# Shaping a minibinder against GreA

The target is GreA from Ralstonia nicotianae, a transcription elongation factor that helps stalled RNA polymerase resume work. The site combines GreA's N-terminal segment with nearby strand, loop and helix residues, mixing hydrophobic and charged side chains.

Target sequence: MSTIPITKRGAEMLKDELQRLKTKERPAVVNAIAEARAQGDLSENADYDAAKERQGFIEGRILEIESKLAAAQVIDPAGLDADGRIVFGATIDLEDLDSGKPVTYQIVGDDEADLDSGKISISSPIARALIGKYEGDVATVVAPGGEREYEVRAVKYL

Starting binder, a helical protein of 69 residues: SILEEAERFFDEYIAEGNVDMAFVFLDVLVARLSRAERKEIYRQLAERFPELREEFEELIEEEERRERQ

Structure prediction before any mutation:
């Protein structure tokens, strides 16, 4: 069974979601199914069909989270001191050398990625280009649209 | 020990054909060590995993380049 990296915050969020699914969402959908059955005719019961579909998503998500947590190695970025080297969990201030624009990303586990919040997956091309670089280095990212260069302005562990 | 833990990740990921992730974990494990200590870990890993010797030697060379800067 392969170990996956996840930040401490990411693991906490998955555990919170799992608890919510088990204690709130699952009981609610069981009740919804029971209420739909009380209406009688299941063959033409849209409420029943919707509830059963929702139940499937809930149970599938529970199994998925349990599998991910079982495989997780939790890394707390706040406990790292990598002497300016970019490792998993780093928050990196970058300059896109083509546009001159600053951007900040945190390298996180695959399940934590959220570009809107600046979290990039360890598996992404930009994260792979940044891992192992230091403050002051230039990282070259190769993507289908061509090469893009970023200057590493700061490496932080928050 | 840090070396024993690194060897475990490499054993696991070599068996799976995903060596890149072992290097990701190695970087985390050695993050707080001195440059000399990191180079020693890399030398020992190169001996233990000779199929990855070139990769570990590249890490040693990078440490030496950084030392000169």
């Amino acid at each position: 069974m392969s170990t996956i990296p996840i930040t401490k915050r990411g693991a906490e969020m998955l555990k919170d979601e799992l608890q919510r699914l088990k204690t709130k969402e699952r009981p609610a959908v069981v009740n919804a199914i029971a209420e739909a059955r009380a209406q009688g005719d299941l063959s033409e019961n849209a409420d029943y069909d919707a509830a059963k579909e929702r139940q499937g998503f809930i149970e599938g998500r529970i199994l998925e989270i349990e599998s991910k947590l079982a495989a997780a190695q939790v890394i707390d970025p706040a406990g790292l001191d990598a002497d300016g080297r970019i490792v998993f969990g780093a928050t990196i201030d970058l300059e896109d050398l083509d546009s001159g624009k600053p951007v900040t990303y945190q390298i996180v586990g695959d399940d934590e990625a959220d570009l809107d919040s600046g979290k990039i997956s360890i598996s992404s091309p930009i994260a792979r280009a940044l891992i192992g670089k230091y403050e002051g280095d230039v990282a070259t990212v190769v993507a289908p649209g061509g090469e893009r260069e970023y200057e590493v302005r700061a490496v932080k562990y928050l | 020990s840090i070396l024993e833990e690194a060897e475990r990740f490499f054993d696991e990921y070599i068996a799976e054909g995903n060596v890149d992730m072992a290097f990701v974990f190695l970087d985390v494990l050695v993050a707080r060590l001195s440059r000399a200590e990191r180079k020693e870990i890399y030398r020992q890993l190169a001996e233990r995993f000779p199929e990855l010797r070139e990769e570990f030697e590249e890490l040693i060379e990078e440490e030496e380049r950084r030392e000169r800067q």

All structures and outcomes here are computed predictions, untested by experiment. Each variant is made from the running best and compared with it.

## A31I

Binder A31, in helix 2, rests against target A82. Swapping it for isoleucine leaves predicted binding about the same, and alanine stays.

Isoleucine also reaches target L80, V87 and R85, but the salt bridge from binder D20 to target R128 and the hydrogen bond from binder R32 to target G79 disappear. Gains and losses may cancel.

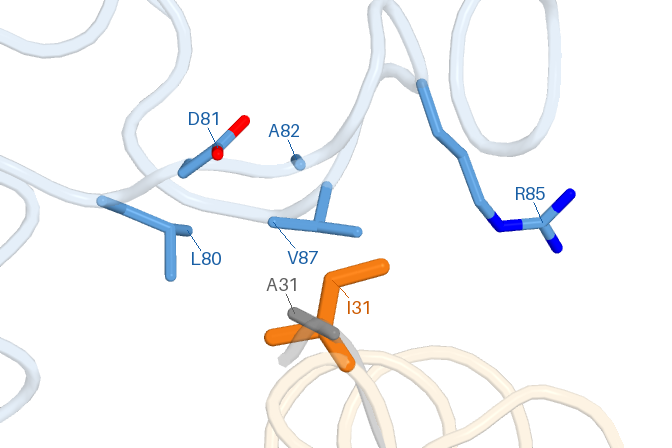
The A31I swap, with the old side chain gray, the new one orange, and target L80, D81, A82, R85 and V87 blue. Throughout, dashed lines are the polar contacts of just the one model drawn; a bond that most other predictions lack is treated as absent in the text.

## F25I

Binder F25, also in helix 2, lies across target T3, I4, P5, Q73 and I75. With isoleucine here, the variant is far less likely to bind, by the model, and is dropped.

No reliable bound arrangement emerges. A short, branched side chain probably cannot cover the surface that the flat ring spans.

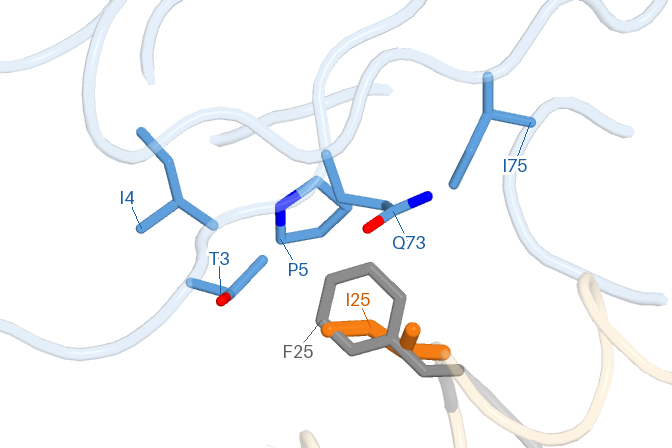
The F25I swap beside target T3, I4, P5, Q73 and I75.

## M21Y/F25L

This variant replaces the same ring with leucine, and binder M21, which touches target P5 from one turn earlier, with tyrosine. The pair underperforms in silico and is not kept.

Y21 contacts target I4 and P5 and hydrogen-bonds to D110, while L25 keeps target T3, P5 and Q73 but loses I4 and I75. Reduced coverage at position 25 is a plausible cause, although the swaps cannot be separated.

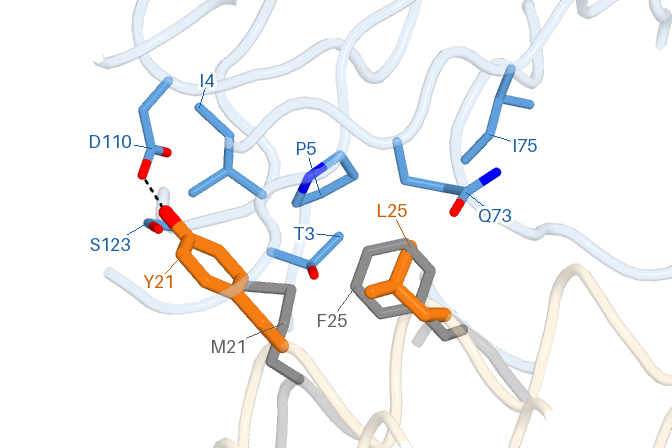
M21Y/F25L near target T3, I4, P5, Q73, I75 and D110.

## A31F

Phenylalanine replaces the binder alanine that sits against target A82. The swap is predicted to weaken binding greatly, so A31 remains.

The binder cannot be placed with confidence. Since isoleucine is tolerated, the likely trouble is fitting a larger, rigid ring against this target loop.

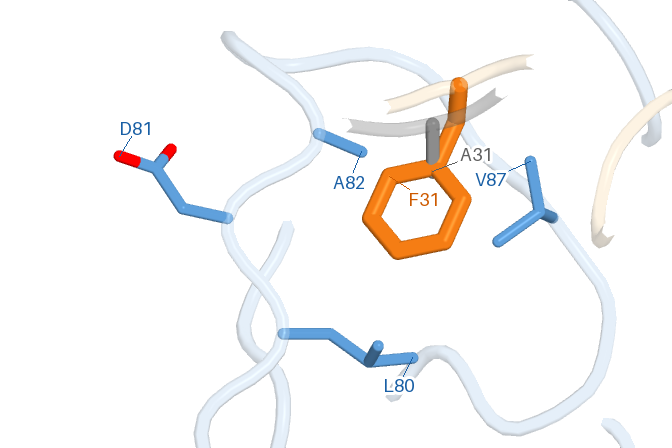
The A31F swap with target L80, D81, A82 and V87.

## N18D

Binder N18, in the loop before helix 2, has no lasting contact with the target. With aspartate in its place, the variant outperforms the start in silico and becomes the running best.

D18 forms a salt bridge with target R128. Aspartate is nearly the same size as asparagine, so the gain probably comes from placing a negative charge near the arginine.

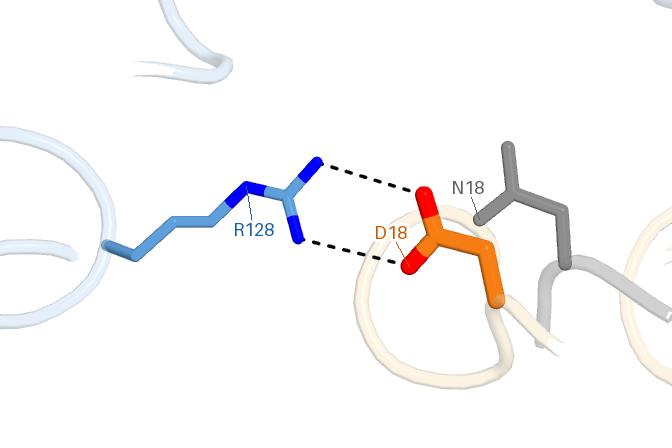
The N18D swap and target R128.

## R32N

Binder R32, in the loop after helix 2, touches target G79 and hydrogen-bonds to its backbone. Asparagine here is predicted to strengthen binding, and it is carried forward with D18.

N32 hydrogen-bonds to the backbone of both target G79 and D81, and binder A31 settles against target A82. A short amide that can donate and accept hydrogen bonds may suit this exposed backbone, at least in this version of the binder.

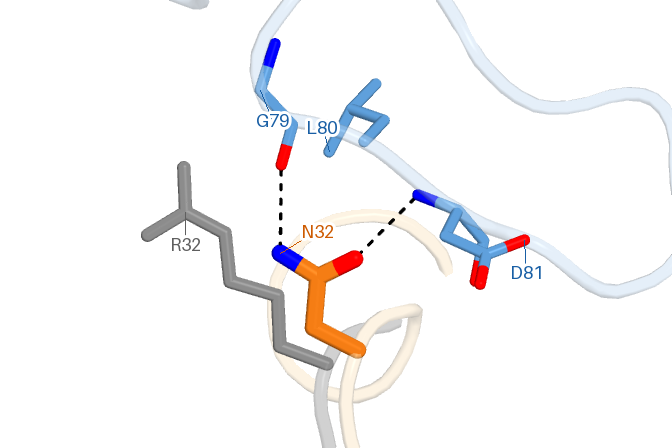
The R32N swap next to target G79, L80 and D81.

## M21F/F25M

Binder M21 touches target P5, while F25 covers target T3, I4, P5 and Q73. This variant exchanges their side chains. It underperforms the running best by a wide margin in silico and is discarded.

F21 meets target I122 and R128 instead of P5, and M25 retains only target P5 and Q73. Binder E16 also loses hold of target S2. The exchange seems to loosen the fit along the target's N-terminal segment, though neither swap can be blamed alone.

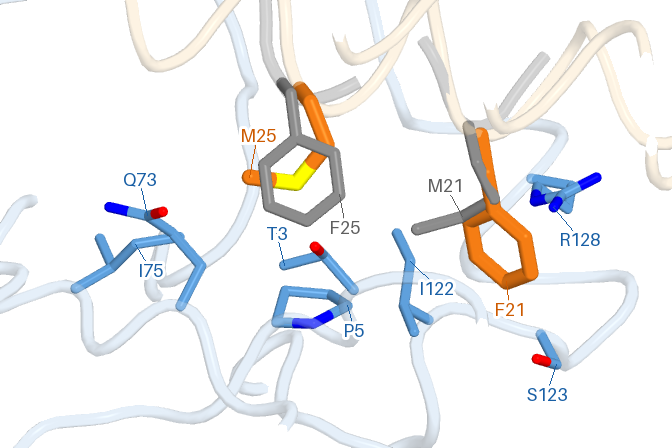
M21F/F25M among target T3, P5, Q73, I75, I122 and R128.

## E16L

Binder E16, in helix 1, lies against target S2 and hydrogen-bonds to it. By the model, a leucine variant is about as likely to bind, and the running best stands.

L16 still touches S2 but cannot form the side-chain hydrogen bond, which suggests that this bond contributes little.

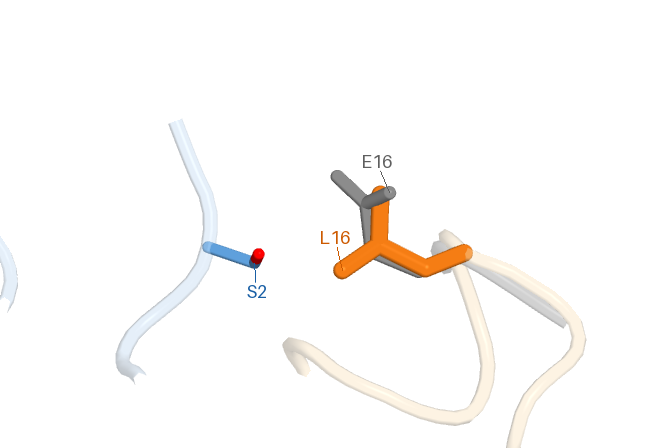
The E16L swap beside target S2.

## E16N/D27Y

Here binder E16, the partner of target S2, becomes asparagine. Binder D27 in helix 2, which forms a salt bridge with target R85 and touches V87, becomes tyrosine. Together the swaps are predicted to strengthen binding, and both enter the running best.

N16 keeps a hydrogen bond to S2. Y27 gives up the salt bridge but spreads over target R85, V87, I131 and G132, while binder V24 and V28 gain contact with target I131 and V87, respectively. Broader nonpolar packing is a reasonable explanation, but this variant does not isolate either swap.

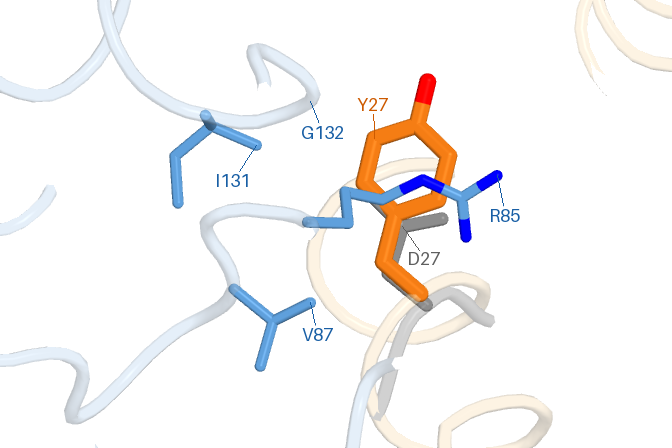
The D27Y swap with target R85, V87, I131 and G132.

## R66K

Binder R66, in helix 4, leans on target Y134. Lysine makes no appreciable difference in silico, so arginine is retained.

K66 also lies against Y134. Either long, positively charged side chain seems adequate beside that ring.

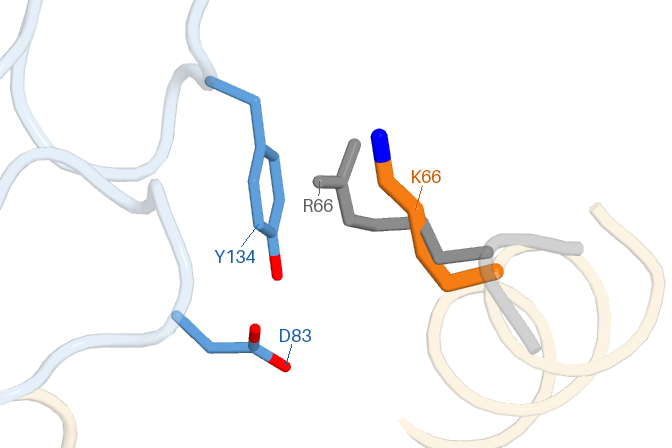
The R66K swap near target D83 and Y134.

## V30Y

Binder V30, in helix 2, only grazes target R85. Tyrosine makes the variant less likely to bind, by the model, and is not adopted.

Y30 engages R85 no more closely. Binder A31 loses its packing and backbone hydrogen bond with target A82, binder E12 loses a hydrogen bond to target T3, and binder E62 approaches the similarly charged target D137. The added bulk may shift the binder without supplying useful contact.

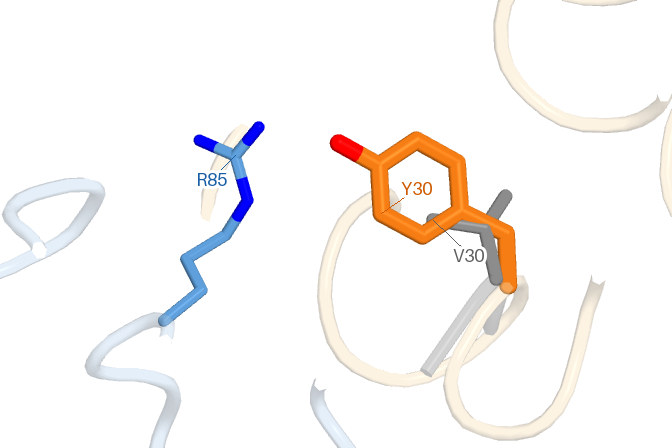
The V30Y swap and target R85.

## N32R

Binder N32, hydrogen-bonded to the backbone of target G79 and D81, reverts to arginine. Predicted binding is essentially unchanged, and N32 stays.

R32 touches and hydrogen-bonds to G79, and its own backbone bonds to that of D81. Asparagine's earlier advantage may therefore depend on the surrounding sequence, though the contacts do not settle why.

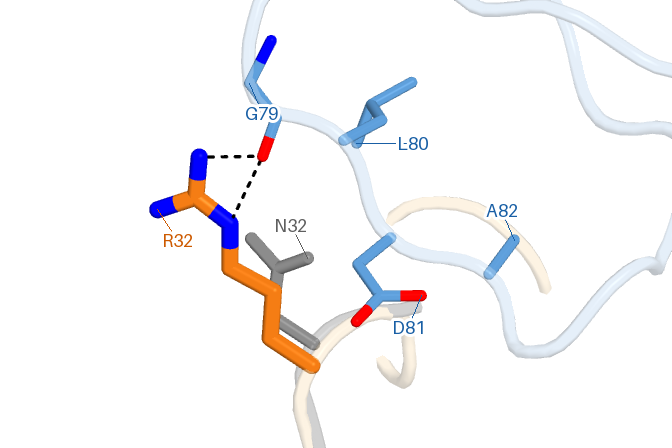
The N32R swap alongside target G79, L80, D81 and A82.

## Y27V

Binder Y27, which spans target R85, V87, I131 and G132, becomes valine. This is predicted to weaken binding sharply, and tyrosine is kept.

V27 reaches only V87. Binder V24 also parts from target I131, and the salt bridge between binder D18 and target R128 breaks. With N16 unchanged, the comparison shows that position 27 matters in the model. Hydrophobicity alone seems insufficient without the ring's reach.

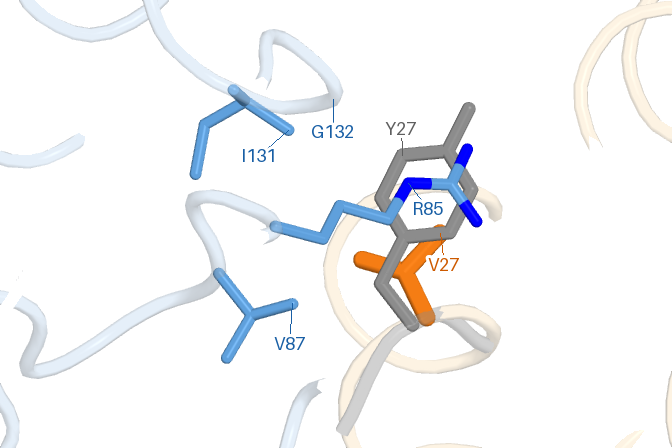
The Y27V swap beside target R85, V87, I131 and G132.

## A31K

Binder A31 now both touches target A82 and shares a backbone hydrogen bond with it. With lysine there, the variant heavily underperforms in silico and is set aside.

K31 contacts target L80 instead, and binder N32 loses its hydrogen bonds to target G79 and D81. Like phenylalanine, lysine probably extends too far to sit comfortably against this loop, and its charge may add a cost.

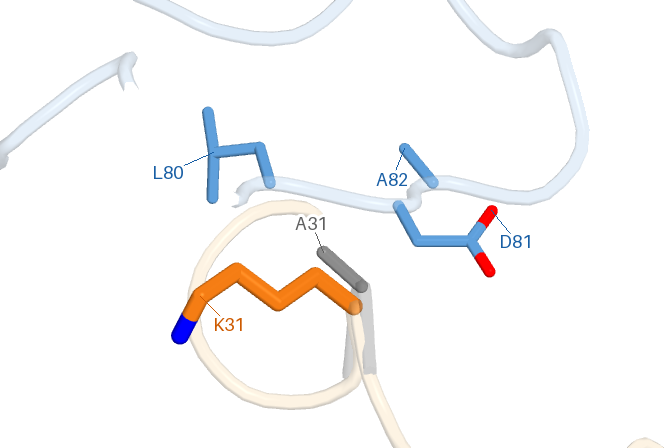
The A31K swap with target L80, D81 and A82.

## E16N/N18D/D27Y/R32N

The best design overall carries these four swaps. By the model, it is far more likely to bind than the start, and its interface is predicted with confidence.

Its sequence: SILEEAERFFDEYIANGDVDMAFVFLYVLVANLSRAERKEIYRQLAERFPELREEFEELIEEEERRERQ

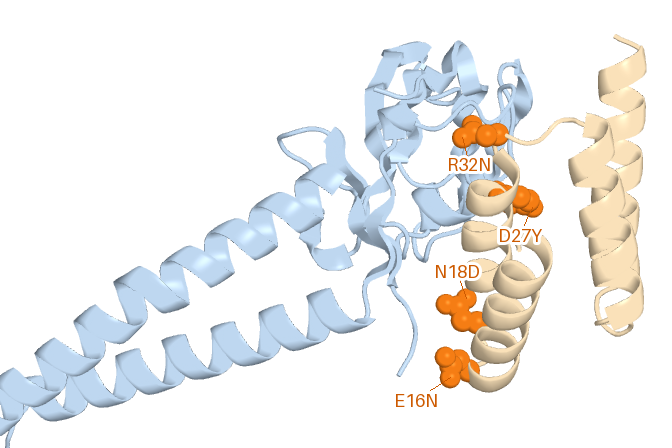
The whole final complex, with the target pale blue, the binder pale orange, and side chains that differ from the start as orange spheres.

## What GreA wants from a binder

The predictions favor a nonpolar face on binder helix 2 with aromatic rings at positions 25 and 27. F25 covers target T3, I4, P5 and Q73, while Y27 covers target R85, V87, I131 and G132. Binder M21, V24 and V28 fill in around them.

Polar contacts border this face. The model favors an acid at binder position 18, joining D20 against target R128. It accepts alanine or isoleucine at 31, next to a residue at 32 that can hydrogen-bond to the target backbone, where asparagine does at least as well as arginine. Binder E12 and Y13 hydrogen-bond to target T3, and binder R35, R38 and E63 form salt bridges with target D83 or R85, although no swap tests these positions. Binder positions 16 and 66 appear tolerant.

The predictions argue against replacing the ring at binder position 25 or 27 with an aliphatic side chain, adding a bulky ring at 30, or putting an aromatic or long, charged side chain at 31.